# A three-helix minibinder against a Vibrio chemotaxis protein

The target is a methyl-accepting chemotaxis protein from Vibrio, possibly a single domain of it.

Target sequence: MFKQTHQALARLDDRAVKISSQATQSIESVQILDNTATSISHLVSTIQEISDQTNLLALNAAIEAARAGEAGRGFAVVADEVRNLAGKASEASEQIDSLVNQVLTQVSSIKSAIDENQICAEEVSASSAPFGKTTSIACCKVALLVKPSIAIQNVDWASGTTEVTAKHIAN

Starting binder, 78 residues: PSPAEERERKMREVIERGRELVREIASSPDPAELLRRWIEFLEGFRDVLPPGFSGELRRDIEEAVERVREALRRVEAQ

In silico complex, binder last:
């Protein structure tokens, strides 16, 4: 019984260490995704600025074409189309911005989940691996602390067999 | 082909490049290729300006081209 419990704790610690290592690798991968999404966010901002500037250039070109009368008539069609396309480019980049923000939100959630898994694995490892060496000391201390309380344990917090578990609690 | 026919052809090319640019943004293109195409689009727009249009408009287009080139350099450095 005690030897099998010790071996189970050792296997649990080994699994926890492996999970922690995998969590570290996963954080690195998620950080790459975060950096990529942030870079795309900067590109989208640049596209917005360039689209706004292109829209203004097209407006100015349309005004000059109107002032040129017949000589500007064909170019006015180009200026109007450039303005329309700048507007569509701005709309497309707004859609990309929304998607990038969704990605960044998911990256943040995944980072938090991985961090929690790492903390949990480290707590499991801290509870099981060091206790492979100190478990017998702790068991001896608990047994000494609980033995004096056995006489009180006739008071039942559980039916019939509670004396074993409750009796060993120190007074 | 006459100078007027050549300008008209270039005008159609500018419009088509603009349409391709919008589709490229929506389809997750290579960022550097997108910016190169934007430069070509703006340069085409500059090149179809009629004679007698203000130098200010030409300079404004050239500033926009340089601004996109700066963005392209940043993307290529990553």
């Amino acid at each position: 019984m005690f030897k099998q419990t010790h071996q189970a704790l050792a296997r649990l610690d080994d699994r926890a260490v492996k999970i922690s290592s995998q969590a570290t690798q996963s954080i690195e991968s998620v950080q790459i995704l975060d950096n990529t999404a942030t870079s795309i966010s900067h590109l989208v901002s640049t596209i917005q600025e360039i689209s706004d500037q292109t829209n203004l250039l097209a407006l100015n070109a349309a005004i000059e074409a109107a002032r040129a009368g017949e000589a500007g008539r064909g170019f006015a069609v180009v200026a109007d189309e450039v303005r329309n396309l700048a507007g569509k480019a701005s709309e497309a980049s707004e859609q990309i911005d929304s998607l990038v923000n969704q990605v960044l939100t998911q990256v943040s959630s995944i980072k938090s989940a991985i961090d929690e898994n790492q903390i949990c694995a480290e707590e499991v490892s801290a509870s099981s691996a060091p206790f492979g060496k100190t478990t017998s000391i702790a068991c001896c201390k608990v047994a000494l602390l609980v033995k004096p309380s056995i006489a009180i344990q006739n008071v039942d917090w559980a039916s019939g067999t509670t004396e074993v578990t409750a009796k060993h609690i120190a007074n | 082909p006459s100078p007027a026919e050549e300008r008209e052809r270039k005008m159609r090319e500018v419009i088509e490049r603009g349409r391709e640019l919008v589709r490229e943004i929506a389809s997750s293109p290579d960022p550097a290729e997108l910016l190169r195409r934007w430069i070509e689009f703006l340069e085409g727009f500059r090149d179809v300006l009629p004679p007698g249009f203000s130098g200010e408009l030409r300079r404004d287009i050239e500033e926009a081209v340089e601004r996109v080139r700066e963005a392209l350099r940043r993307v290529e450095a990553q």

All structures and binding effects described here are inferred by computation, not observed in experiments.

The binder lies against a helical, largely nonpolar surface. Helix 1 runs along the target from Gly74 to Ala92, while helix 2 presents Trp38, Phe41 and Phe45 to a patch that includes target Ile47, Ile50, Leu57 and Val82. The following loop gathers around target Phe75, and helix 3 reaches target Glu49 and Gln53. Each round mutates the current lead, initially this design.

## Round 1: L49M

Binder Leu49, in the loop after helix 2, rests against target Phe75. Comparing L49M with the starting design, the predicted advantage goes to the variant, which becomes the lead.

Met49 keeps that contact, and binder Trp38 now reaches target Ala89. An unbranched, flexible side chain may fit the aromatic ring more comfortably.

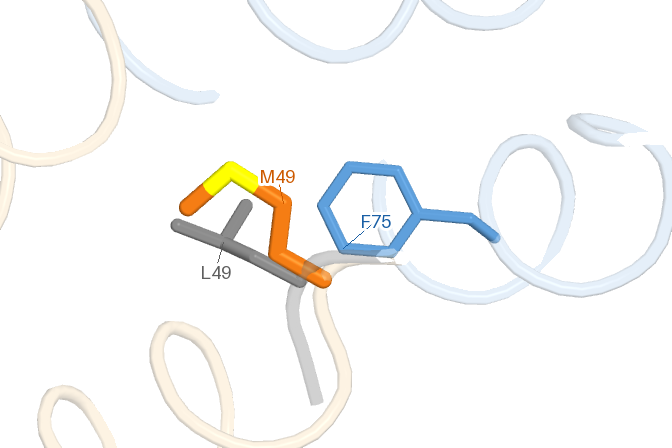
L49M beside target Phe75, with the old side chain in gray, the new one in orange and target residues in blue. Each close-up shows one of several predicted models, with close polar atoms joined by dashes; some don't hold up in repeat predictions, and the text doesn't count them.

## Round 2: M11R

Met11, on binder helix 1, touches target Gly74, Phe75 and Val78. The computed effect of M11R on binding is detrimental, and the lead stands.

Arg11 retains Gly74 and Val78 but loses Phe75, while binder Arg67 pairs with target Glu49. A charged tip may suit this nonpolar patch less well than methionine.

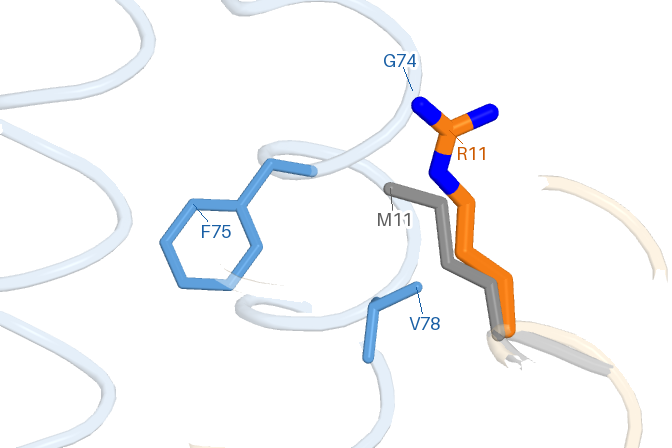
M11R with target Gly74, Phe75 and Val78.

## Round 3: S54G and R67E

Binder Ser54 hydrogen-bonds to target Glu64, partly through backbone, and binder Arg67 lies against target Gln53 and hydrogen-bonds to it. Predicted binding by the double variant trails that of the current lead, so neither mutation is kept.

Gly54 has no lasting partner. Glu67 still bonds to Gln53 but brings negative charge near target Glu49. Either change could be responsible.

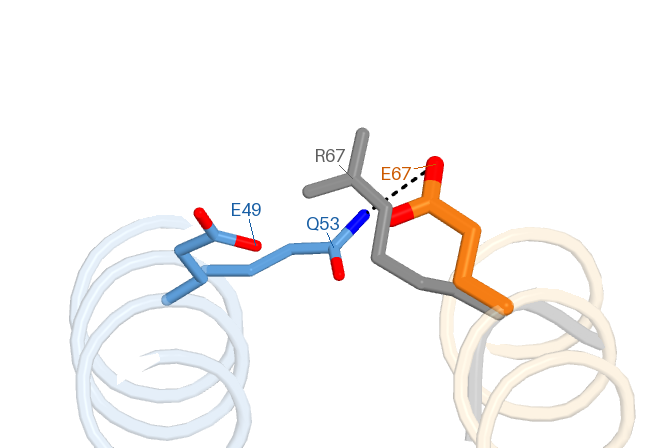
R67E with target Glu49 and Gln53.

## Round 4: P50M

Pro50, in the binder loop, sits against target Phe75. After P50M, the expected affinity is far lower, and proline stays.

The variant cannot be placed reliably on the target. Proline restricts the backbone, so its removal may loosen the loop around Phe75.

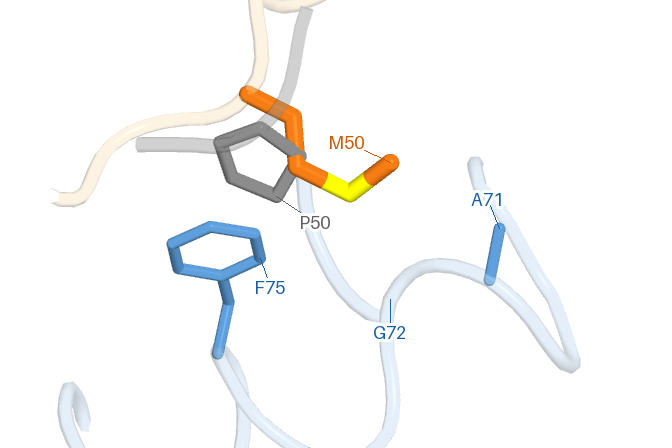
P50M with target Ala71, Gly72 and Phe75.

## Round 5: R19T and E63T

Arg19 on binder helix 1 forms a salt bridge with target Glu81 and leans on target Leu85; Glu63 on helix 3 only grazes target Gln53. The modelled outcome of R19T with E63T is a loss of engagement, and both are dropped.

Thr19 merely brushes Leu85, and Thr63 remains marginal. The missing salt bridge is a plausible cause, though threonine also favors helices less at both positions.

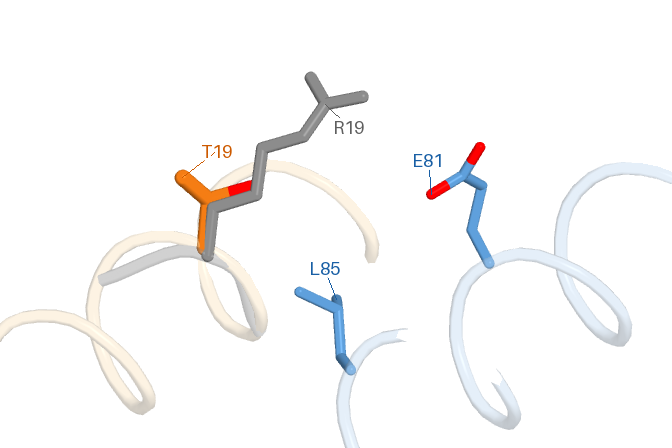
R19T with target Glu81 and Leu85.

## Round 6: M11F

M11F puts an aromatic ring where binder Met11 meets target Gly74, Phe75 and Val78. Between variant and current lead, the predicted advantage lies with the lead, which is retained.

Phe11 touches the same residues, so the contacts alone do not explain the difference.

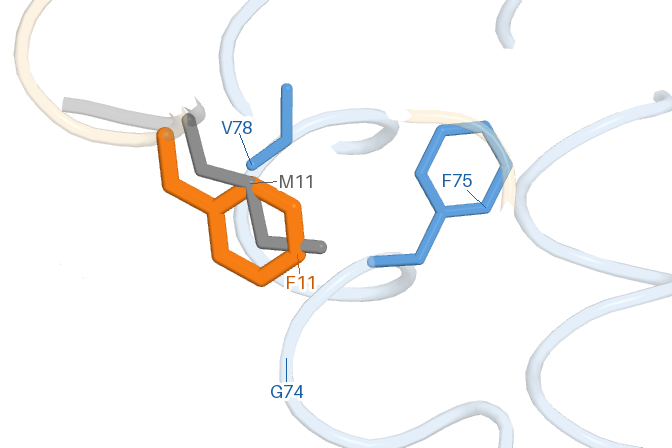
M11F with target Gly74, Phe75 and Val78.

## Round 7: L57I and A64V

On binder helix 3, Leu57 contacts target Ala61, and Ala64 contacts target Gln53. The computed effect of L57I with A64V is neutral, leaving the lead unchanged.

Ile57 adds target Glu64, Val64 shifts to target Leu57, and binder Arg67 pairs with target Glu49. However, binder Leu34 leaves target Ile47, and binder Ser54 loses a hydrogen bond to target Glu64. Gains and losses may cancel.

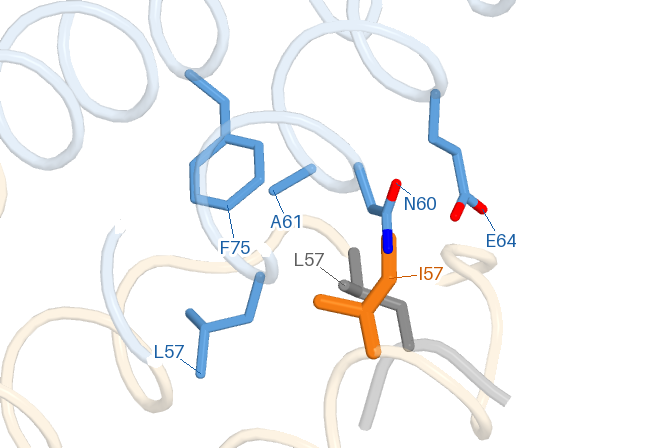
L57I with target Leu57, Asn60, Ala61, Glu64 and Phe75.

## Round 8: F41E and Q78I

Phe41 on binder helix 2 covers target Val82, whereas the binder's terminal Gln78 has no regular partner. Predicted binding by the F41E and Q78I variant falls far behind that of the current lead, and it is discarded.

No dependable binding arrangement emerges. Placing a carboxylate in a hydrophobic patch is the likelier culprit, although the mutations are not tested separately.

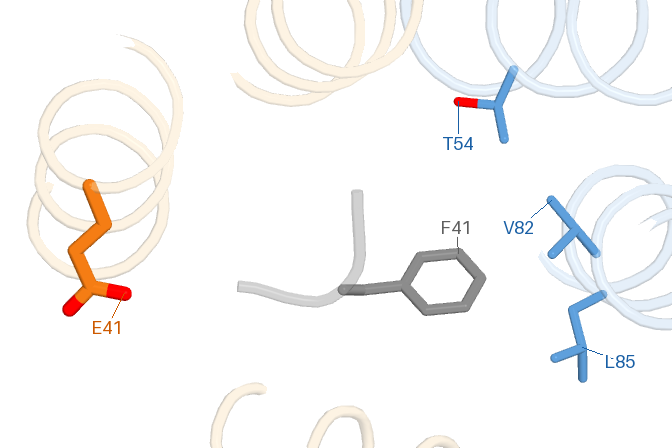
F41E, laid onto the earlier design's pose, with target Thr54, Val82 and Leu85.

## Round 9: G18A and F45L

Gly18 on binder helix 1 skims target Leu85. Phe45 on helix 2 nestles among target Leu57, Ala61, Phe75, Val78, Ala79 and Val82. After G18A and F45L, the expected affinity is much lower, and the lead holds.

Leu45 retains only Phe75 and Val82, while Ala18 brushes target Glu81 and Leu85. Helices 1 and 3 gain contacts, but binder Leu34 and Trp38 lose target Ile47, and Trp38 also loses target Ser51. Leucine may underfill the pocket, or the added methyl at 18 may shift the helices.

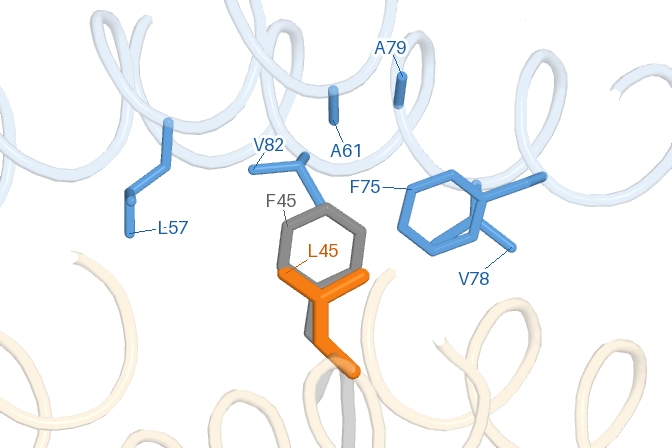
F45L with target Leu57, Ala61, Phe75, Val78, Ala79 and Val82.

## Round 10: I61L

Ile61 on binder helix 3 presses against target Leu57. The predicted outcome of I61L is weaker engagement, so isoleucine remains.

Leu61 hardly reaches its partner. Binder Phe45 also loses target Leu57 and Ala61, and binder Trp38 loses target Ile47. Moving the side-chain branch apparently disturbs neighboring packing.

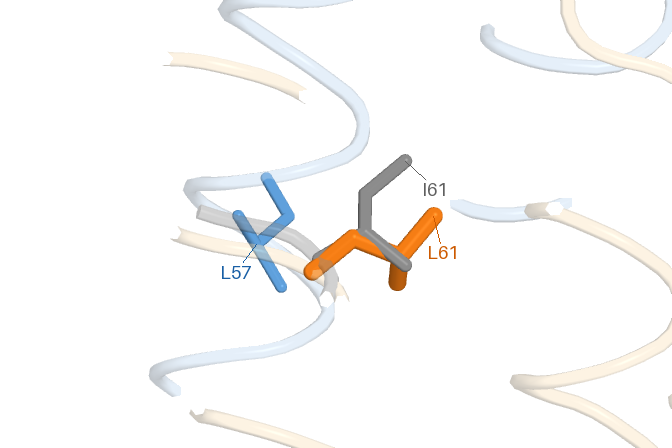
I61L with target Leu57.

## Round 11: M11R and E24A

Both mutations lie on binder helix 1, where Met11 touches target Gly74, Phe75 and Val78, and Glu24 makes no sustained target contact. Against the current lead, the predicted advantage belongs to the variant, which takes over with both mutations.

Arg11 again loses Phe75, and Ala24 stays clear of the target. Since M11R alone is unfavorable in the same background, the comparison points to E24A, at least alongside Arg11. Contacts offer no explanation, but alanine may stabilize the helix or improve the charge balance.

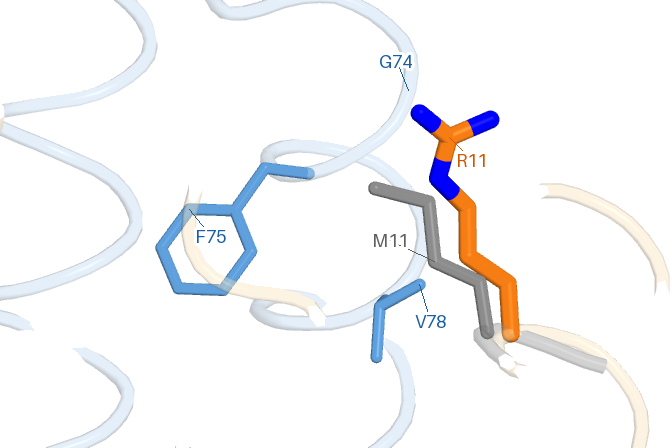
M11R with target Gly74, Phe75 and Val78.

## Round 12: A26K

Ala26, on binder helix 1, has no consistent target partner. The modelled effect of A26K on binding is neutral, and it is not adopted.

Lys26 reaches target Ala92, while binder Leu57 loses target Glu64. A new contact at the rim seems to add little.

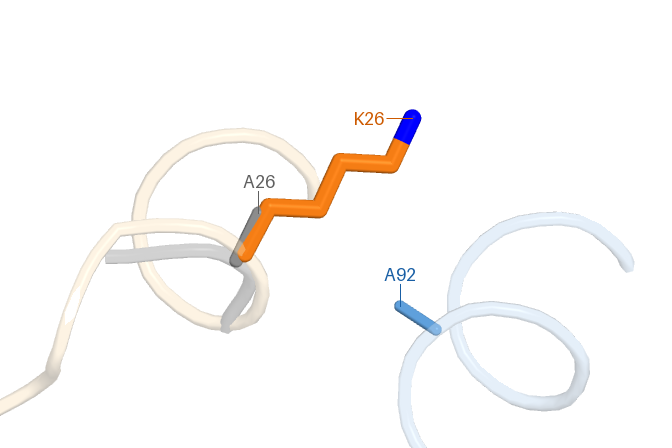
A26K with target Ala92.

## Round 13: R19Y

R19Y replaces the binder arginine that pairs with target Glu81 and touches target Leu85. The variant's computed binding trails that of the current lead, so Arg19 stays.

Tyr19 contacts both residues and hydrogen-bonds to Glu81, but carries no charge. Together with the threonine variant, this suggests that positive charge is useful here.

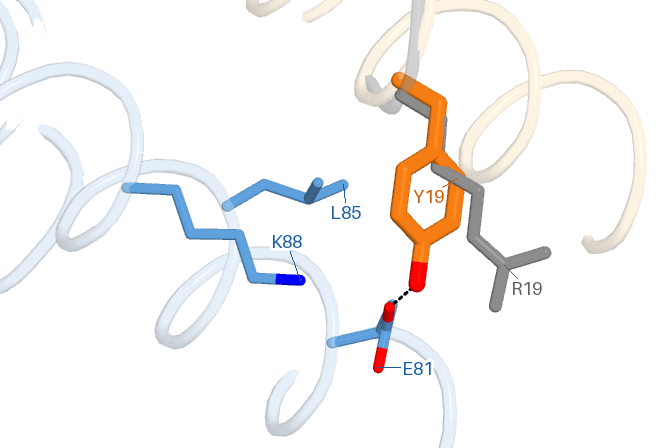
R19Y with target Glu81, Leu85 and Lys88.

## Round 14: V68I

Val68 on binder helix 3 meets target Ile50. After V68I, the predicted affinity is about the same, and valine is retained.

Ile68 keeps the same partner, so the extra carbon appears to be tolerated without filling useful space.

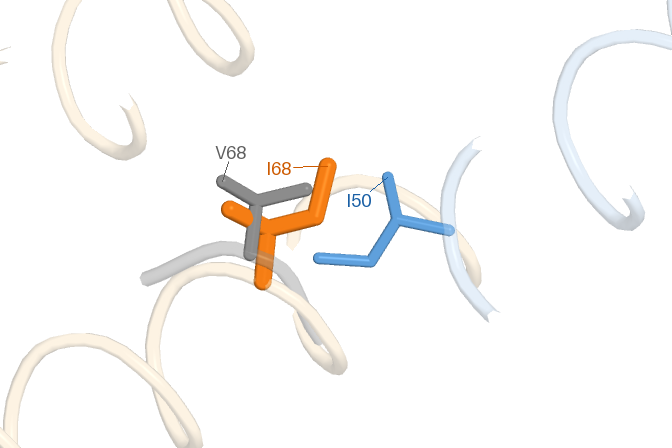
V68I with target Ile50.

## Round 15: V48M and P50L

Binder Val48, at the end of helix 2, and Pro50 both touch target Phe75. The expected outcome of V48M with P50L is a large loss of engagement, and neither is kept.

Met48 adds target Val78, but Leu50 trades Phe75 for target Ala71. Binder Arg19, Phe45 and Phe53 lose target Leu85, Ala58 and Ala68, respectively. As in round 4, removing proline may unsettle the loop, though Met48 could contribute.

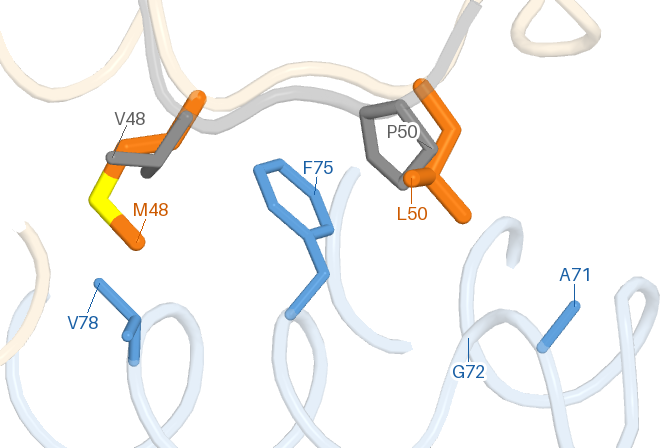
V48M and P50L with target Ala71, Gly72, Phe75 and Val78.

## Round 16: L34V and L35N

Early in binder helix 2, Leu34 contacts target Ile47, and Leu35 grazes target Ile50. Set against the current lead, the double variant has the predicted advantage, and both mutations carry forward.

Val34 touches target Leu43 as well as Ile47, while Asn35 lightly meets target Leu43 and Thr46. Binder Ile25, Pro29 and Leu42 gain target Ile47, Ile96 and Thr54, respectively, although binder Arg19 loses target Leu85. Smaller side chains may let this end settle closer, but neither mutation can be credited alone.

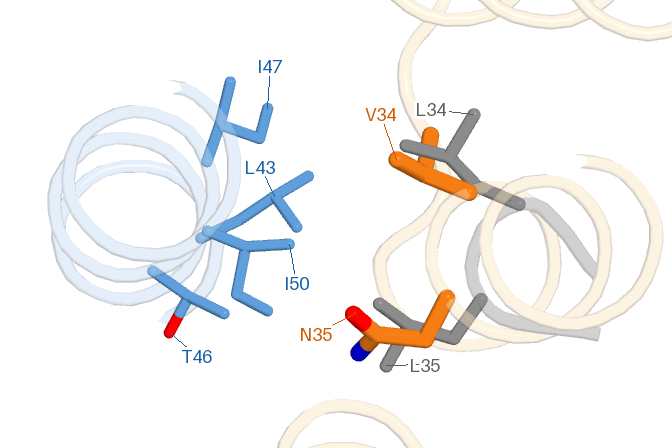
L34V and L35N with target Leu43, Thr46, Ile47 and Ile50.

## Round 17: V22A and A64E

Val22 on binder helix 1 contacts target Lys88 and Ala89, and Ala64 on helix 3 contacts target Gln53. The computed effect of V22A with A64E is detrimental, and the lead is unchanged.

Ala22 keeps only Lys88, and the binder's new Glu64 lies against target Leu57. Binder Leu21 gains target Leu85, but binder Ile25 loses target Ile47 and Ala92, and Val34 loses target Leu43. Reduced bulk at 22 and charge beside a leucine are both plausible costs.

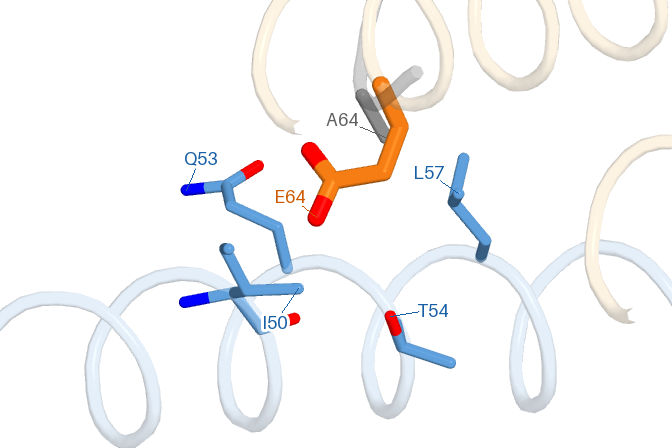
A64E with target Ile50, Gln53, Thr54 and Leu57.

## Round 18: L42I

Leu42 on binder helix 2 rests against target Thr54. Predicted binding by the L42I variant lags far behind that of the current lead, so leucine stays.

Ile42 makes only glancing contact with target Ile50 and Thr54. Branching next to the backbone may shorten its reach and crowd the helix.

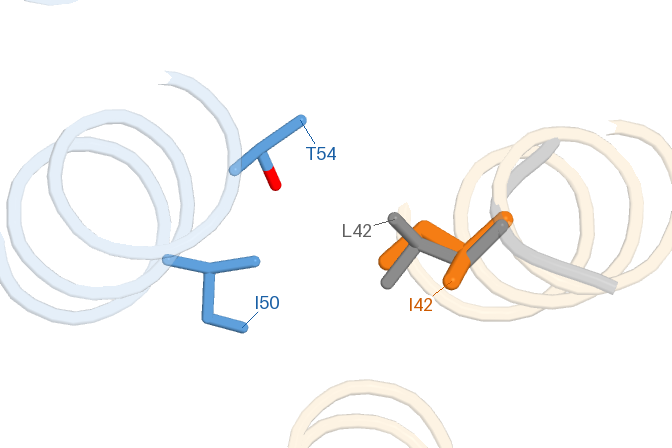
L42I with target Ile50 and Thr54.

## The resulting design

The best design is the lead from round 16, carrying M11R, E24A, L34V, L35N and L49M. Its interface is confidently modelled, and it is predicted to bind far better than the starting design.

Final sequence: PSPAEERERKRREVIERGRELVRAIASSPDPAEVNRRWIEFLEGFRDVMPPGFSGELRRDIEEAVERVREALRRVEAQ

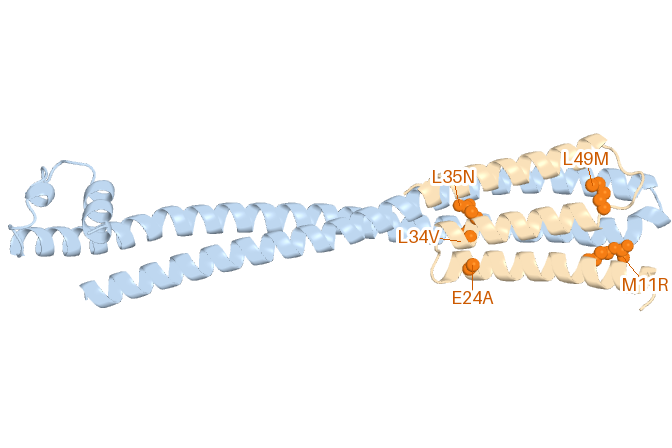
The final complex, with the target in pale blue, the binder in pale orange and side chains that differ from the start as orange spheres.

## What the target wants

The predictions favor a hydrophobic center, with binder Trp38 beside target Ile47 and Ile50, Phe41 on target Val82, and Phe45 in the pocket between target Leu57 and Phe75. Shape matters around it: binder position 42 prefers leucine and 61 isoleucine, whereas 68 accepts valine or isoleucine.

Around target Phe75, they favor methionine at binder position 49 and proline at 50. Near target Leu43, the smaller Val34 and Asn35 work as a pair, and Arg11 is favored only in company with Ala24. Binder Ser54 and Arg67 supply polar links to target Glu64, Glu49 and Gln53. Arg19 fares better than the uncharged replacements tried, although its salt bridge is not a steady feature of the final model.

The changes to avoid, by these predictions, are replacing Pro50 and swapping the branching at 42 or 61. On the evidence of paired mutations, so are adding charge to the hydrophobic center and shrinking Phe45 or Val22.